Tuning a minibinder against a DUF192 protein

The target is a DUF192 domain-containing protein from Alicyclobacillus: MLSHLRVLSEDGRVIVSNLRLAETHWEKFRGLMLDTSLQPDEALLIRKCKAIHCCFMKIPIDVLFVDDEGRITHIIPEMRPWTFSPVVRKADDVIECYPGTVARTGLQVGHQLRIVE

The starting design is a helical minibinder of 66 residues: DEEEELLAQAGALLFQARAKMLAKGISPERARELLERVVERAEEQGPEVFADLKPEDDDFLAPYEQ

A model of the two together, with the target as the first chain:
Amino acid sequence: MLSHLRVLSEDGRVIVSNLRLAETHWEKFRGLMLDTSLQPDEALLIRKCKAIHCCFMKIPIDVLFVDDEGRITHIIPEMRPWTFSPVVRKADDVIECYPGTVARTGLQVGHQLRIVE
Amino acid sequence: DEEEELLAQAGALLFQARAKMLAKGISPERARELLERVVERAEEQGPEVFADLKPEDDDFLAPYEQ
């Protein structure tokens, strides 16, 4: 594994220790679809994304919308399978997290995140 | 970009297809199973598979019912 990304809060706390990237159009479309192996420390970053769907998700997910500086612009905790998010115009990227991550971490809109290696 | 456009429409098509299956009394579990096969074929053969999906037809899932 040449790419090991983490998500930190502004004060340095580790929010997600294993961040994966969705880079191709297929990876962005697939997201976490059909994946039941997601662990509590894992998340998926989808760049250049302002809206998502949860087709085929087997469990809810926590969804973070962030701007190009990593500031949270919108949060959907435990987004249900077979739903669409709104289009979040201020967002540049989406982070799809294990359900309950928002509740565990206390993340709120306006909080700053950092993506680091 | 043709791939990007097909994939952008795919979510809506899958929602339509699921809604039709549920309306016909197909269980959510069976609907998921059949639609997973559509996605798997599209991954294998290309996103054009989604363009051929016609939820308005009563037998639109016949190729996937094995």

The site on the target is rich in aromatic rings. A helical stretch presents His25, Trp26, Phe29 and Arg30, while loops supply Leu34, His53, Cys55, Phe56, Lys58, Trp82 and Phe84. The binder meets this surface mainly with its first two helices.

All structures and outcomes here are computed rather than measured. Each variant is made from the working design, meaning the best one so far, and compared with it.

If the binder is given the replacements glutamate 4 to asparagine and alanine 10 to arginine, it is predicted to bind worse. In the starting design's first helix, Glu4 rests against the target's His25 and Ala10 against its Phe29. A long, charged arginine may fit poorly where a methyl group meets a ring, but the variant has no reliable modelled pose, and neither change is tested alone.

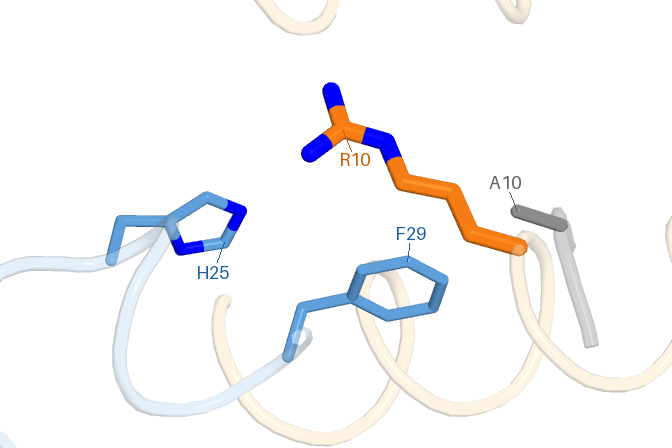
Alanine 10 to arginine near the target's His25 and Phe29, with the old side chain in gray, the new one in orange and target residues in blue. Only one of the repeated predictions is pictured each time, with dashes for its possible hydrogen bonds; a bond that most other predictions lack is treated as absent in the text.

Changing leucine 7 to asparagine sends predicted binding downward. Leu7, on the binder's first helix, lies against the target's His25, Trp26 and Phe29, and with asparagine there the binder cannot be placed with confidence. The two side chains are similar in size, so the likely problem is that a polar amide makes a poor cover for these rings.

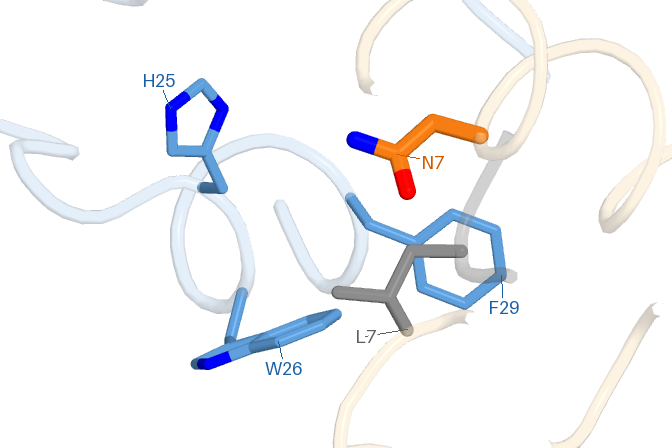
Leucine 7 to asparagine, with the target's His25, Trp26 and Phe29.

Predicted affinity after glutamate 43 to isoleucine and phenylalanine 50 to leucine is about the same. On the second helix, Glu43 touches the target's Trp26 and forms a salt bridge with its Arg30, whereas Ile43 leans on Arg30 and Leu34. On the third helix, Leu50 meets the target's Trp26 and Phe29 as Phe50 does. Elsewhere, the binder's Glu36 gains a salt bridge to the target's Lys58, while its Phe15 and Arg18 let go of the target's Trp82. Gains and losses may cancel, and the replacements are not kept.

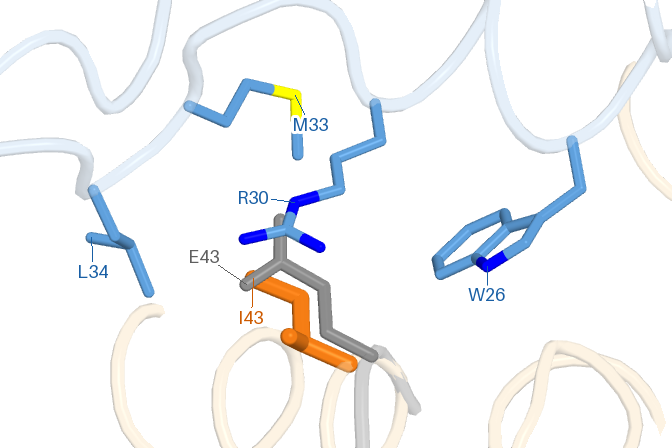
Glutamate 43 to isoleucine near the target's Trp26, Arg30 and Leu34, with the old binder laid onto the new pose.

Glutamate 4 to tyrosine is a neutral change in the prediction. Tyr4 rests on the target's His25 just as Glu4 does, which suggests that this contact neither needs a negative charge nor profits from a ring. The working design keeps its glutamate.

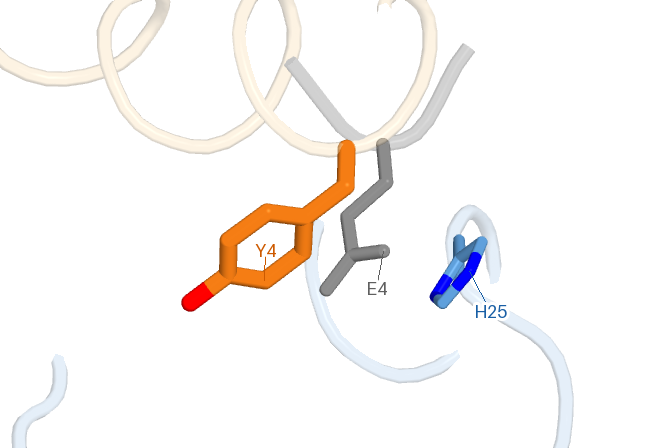
Glutamate 4 to tyrosine beside the target's His25.

Modelled binding strength for the arginine 18 to alanine variant is lower than for the working design. Arg18 reaches from the first helix to the target's Trp82, and the variant has no dependable pose. A long side chain can lie along a tryptophan ring, and alanine is probably too short to do so.

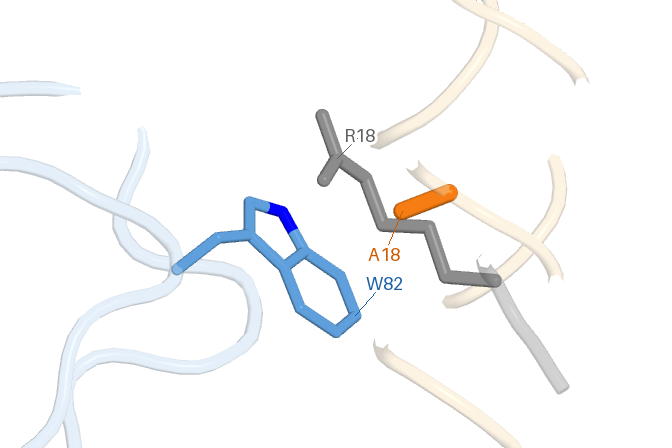
Arginine 18 to alanine by the target's Trp82, with the variant laid onto the earlier design's pose.

Given glutamate 4 to arginine and alanine 42 to valine, the binder is expected to bind less well. The original residues touch the target's His25 and Trp26 respectively, and where the new ones sit is uncertain. The reversed charge could be responsible, as could valine, which is bulkier than alanine and less suited to a helix.

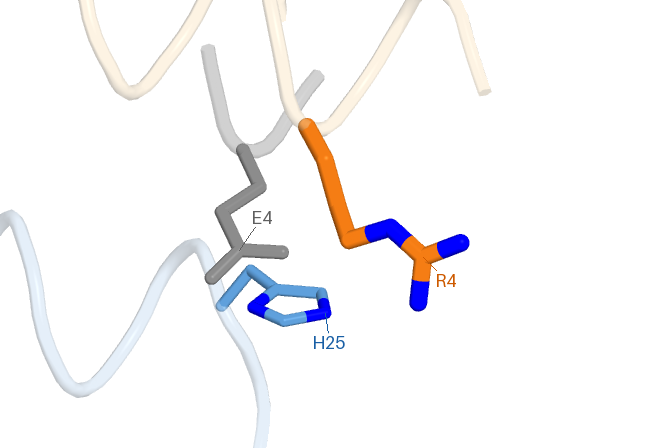
Glutamate 4 to arginine next to the target's His25.

With leucine 7 to phenylalanine, arginine 18 to alanine and leucine 35 to methionine, predicted binding moves down. The changes affect Leu7's seat on the target's helix, Arg18's contact with the target's Trp82, and Leu35's place against the target's Phe56 and Trp82. No trustworthy pose emerges. Since Ala18 is unfavorable alone, this says little about the other two replacements.

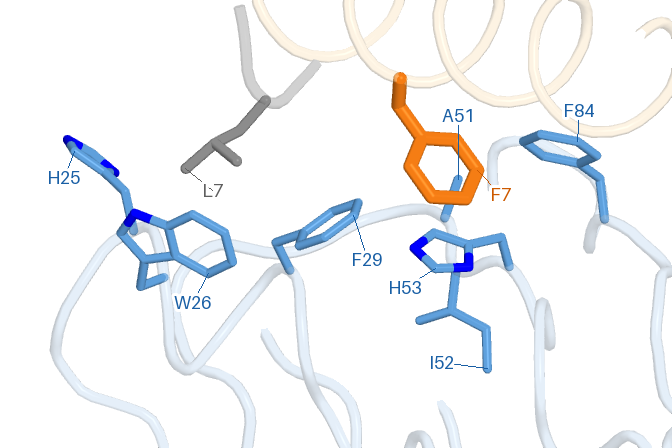
Leucine 7 to phenylalanine among target residues including His25, Trp26 and Phe29, with the variant laid onto the earlier design's pose.

Following phenylalanine 15 to glutamine, arginine 18 to isoleucine and glutamate 43 to methionine, computed affinity decreases. In the working design, Phe15 spreads across the target's Cys55, Trp82, Thr83 and Phe84. The variant gives up that ring, the arginine beside the target's Trp82 and the charge paired with its Arg30. Without a credible model of the new complex, the cost cannot be traced to any one of them.

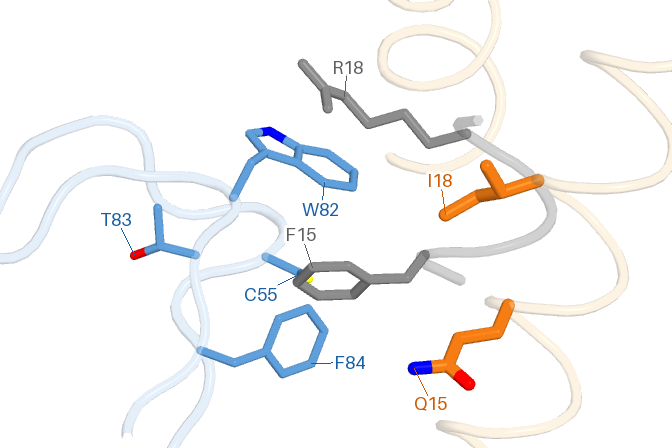
Phenylalanine 15 to glutamine and arginine 18 to isoleucine, with the target's Cys55, Trp82, Thr83 and Phe84.

Arginine 18 to alanine together with glutamine 45 to glutamate is a predicted setback. Gln45, on the binder's second helix, makes no consistent contact with the target, and the variant's placement is unresolved. The new glutamate apparently does not make up for shortening the side chain that reaches the target's Trp82. The starting design remains the working design.

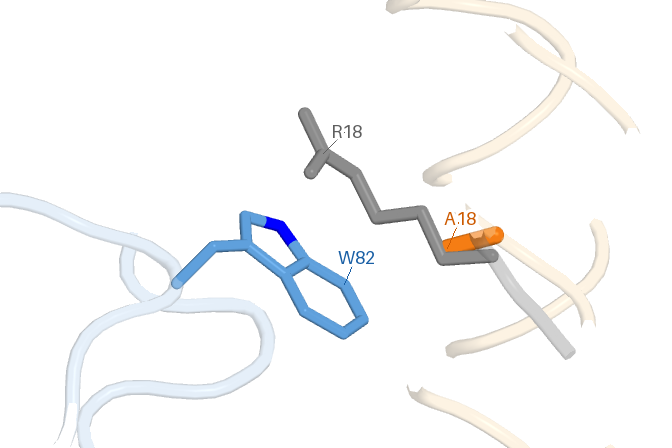
Arginine 18 to alanine and the target's Trp82, with this variant superimposed on the earlier design's pose.

If the binder receives leucine 7 to tryptophan, arginine 32 to glutamate and glutamate 36 to phenylalanine, it is predicted to bind far better. Trp7 offers a broader surface to the same target rings, His25, Trp26 and Phe29. On the second helix, Arg32 donates a hydrogen bond to the backbone of the target's Phe56 but sits beside its like-charged Lys58. Glu32 instead forms a salt bridge with that lysine, lies against the target's Phe56 and Trp82, and hydrogen bonds to Trp82. Phe36 puts a nonpolar ring where a charged group met the target's Leu34 and Phe56.

Elsewhere, the binder's Glu3 now touches the target's His25 and its Val39 the target's Phe29, while its Phe15 loses some packing and its Glu43 loses the salt bridge. Each replacement makes chemical sense, though none can be credited alone. All three enter the working design.

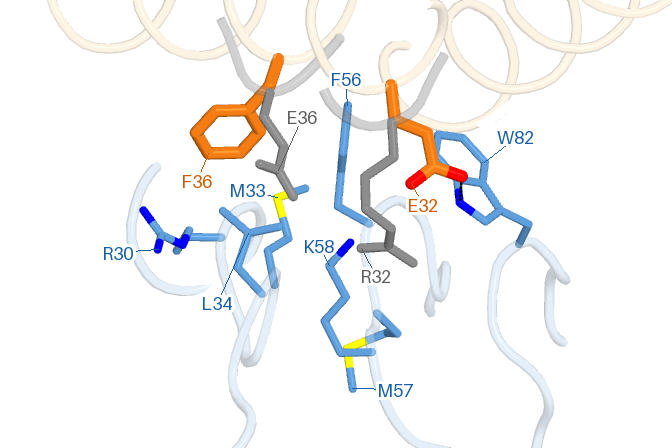
Arginine 32 to glutamate and glutamate 36 to phenylalanine, with target residues including Leu34, Phe56, Lys58 and Trp82.

For glutamate 32 to asparagine, the predicted direction of binding is downward. Shorter and uncharged, Asn32 still touches the target's Trp82 but loses the hydrogen bond to it, the salt bridge to Lys58 and the contact with Phe56. The binder's Leu14 also parts from that phenylalanine. This single replacement suggests that glutamate's charge and reach matter, and Glu32 stays.

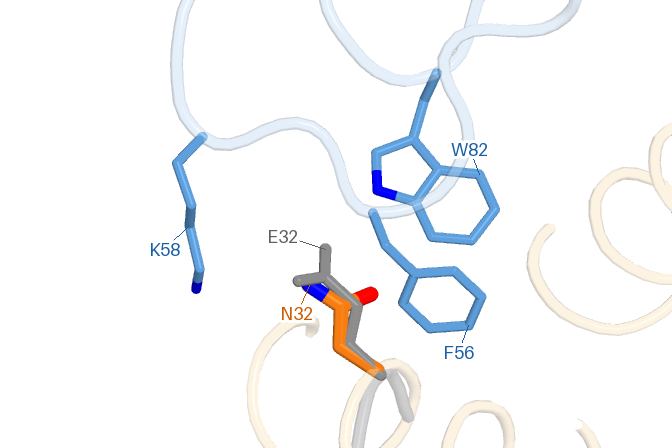
Glutamate 32 to asparagine, with the target's Phe56, Lys58 and Trp82.

Predicted affinity after glutamate 4 to glutamine, leucine 14 to valine and arginine 18 to threonine decreases sharply. The original residues meet the target's His25, Phe56 and Trp82 respectively, and the variant finds no convincing pose. Valine and threonine are shorter than the residues they replace and branch close to the backbone, so they may both fall short of the target and weaken the first helix.

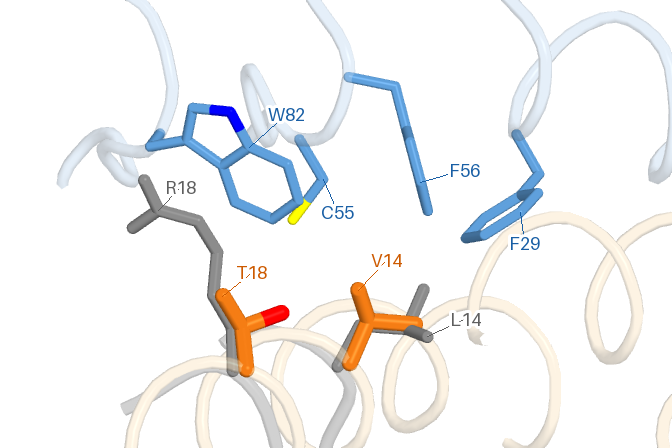
Leucine 14 to valine and arginine 18 to threonine, with the target's Phe29, Cys55, Phe56 and Trp82.

Glycine 11 to alanine is a large predicted improvement. Gly11, in the first helix, only grazes the target's Phe29, His53, Cys55 and Phe84, whereas Ala11 settles against His53 and Phe84. The added methyl group probably fills a small gap, and alanine also favors a helix more than glycine does. Although the binder's Glu4 leaves the target's His25 and its Val39 leaves the target's Phe29, this variant becomes the working design.

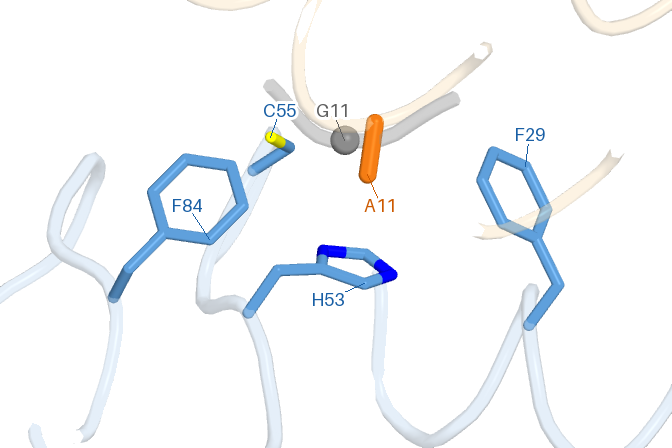
Glycine 11 to alanine among the target's Phe29, His53, Cys55 and Phe84.

Computed binding strength with phenylalanine 15 to asparagine and arginine 18 to lysine is higher than for the working design. Asn15 keeps phenylalanine's contacts with the target's Trp82 and Phe84, and Lys18, long and positive like arginine, stays on Trp82. The binder's Ala10 no longer touches the target's Phe29. These contacts do not explain the gain. Both replacements are carried forward.

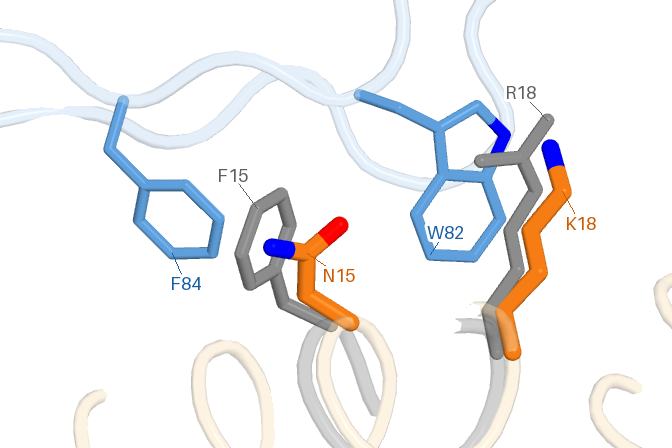
Phenylalanine 15 to asparagine and arginine 18 to lysine beside the target's Trp82 and Phe84.

Given glutamate 3 to alanine, the binder is expected to bind far worse. Glu3, near the start of the first helix, lies against the target's His25, while Ala3 has no lasting contact with the target. The binder's Glu4 and Ala10 regain their old contacts, but its Leu14 loses the target's Phe56. Changes so far along the helix hint that Glu3 helps set how the whole helix sits, and it is retained.

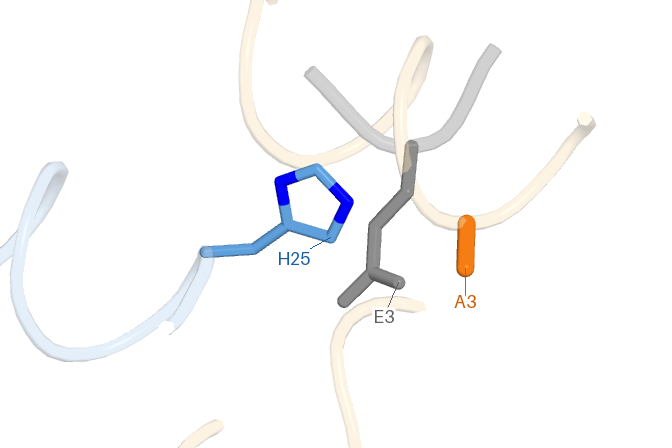
Glutamate 3 to alanine near the target's His25.

Tryptophan 7 to phenylalanine with glutamate 43 to lysine takes predicted binding steeply downward. Phe7 still meets the target's His25, Trp26 and Phe29, and Lys43 still meets its Trp26. The binder's Glu4, Ala10 and Phe50 gain contacts on the target's helix, but Leu14 and Asn15 lose the target's Phe56 and Trp82 respectively. A smaller ring may seat the binder differently, or lysine may be unwelcome near the target's Arg30, and this variant cannot separate the two.

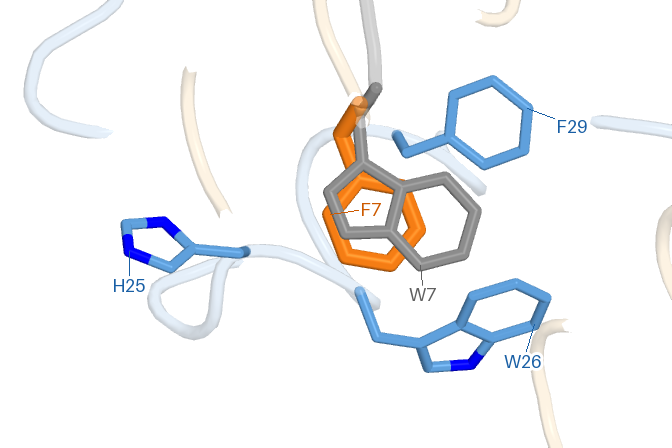
Tryptophan 7 to phenylalanine, with the target's His25, Trp26 and Phe29.

The best design overall differs from the start by Trp7, Ala11, Asn15, Lys18, Glu32 and Phe36. It is predicted to bind far better, and its interface is modelled with confidence.

Its sequence is: DEEEELWAQAAALLNQAKAKMLAKGISPERAEELLFRVVERAEEQGPEVFADLKPEDDDFLAPYEQ

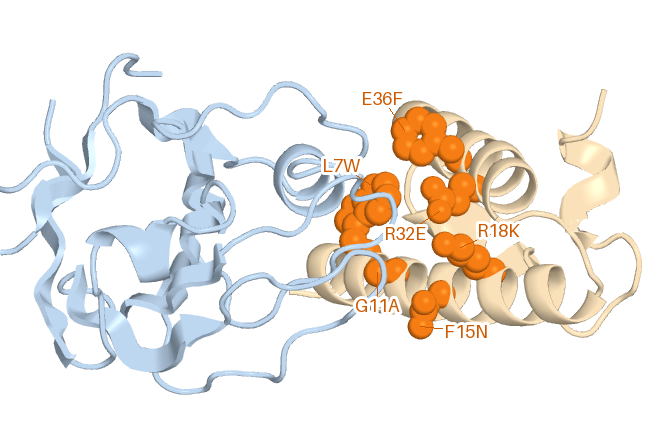
The final complex, with the target in pale blue, the binder in pale orange and the side chains that differ from the start as orange spheres.

The predictions favor a binder that covers this target's rings with closely fitted side chains. Against the target's His25, Trp26 and Phe29, they favor a large nonpolar residue at binder position 7, with tryptophan in the best combination. They also favor keeping the binder's Glu3 on the target's His25, which is hydrogen bonded by the binder's Asp1 as well. Further along the first helix, they prefer alanine to glycine at position 11, against the target's His53 and Phe84, and a long, positive side chain at 18 on its Trp82, best as Lys18 paired with Asn15.

On the second helix, the predictions favor glutamate at 32 to engage both Lys58 and Trp82 of the target. In the best model, the binder's nonpolar Leu14, Leu35, Phe36 and Val39 gather around the target's Phe56, while its Val39 and Glu43 meet the target's Trp26. The clearest things to avoid are alanine at binder positions 3 or 18 and asparagine at 7 or 32, each of which lowers predicted binding on its own. Arginine at 10, valine at 14 or 42, phenylalanine at 7 and lysine at 43 also deserve caution, though they fare poorly only in combinations where their own share is unknown.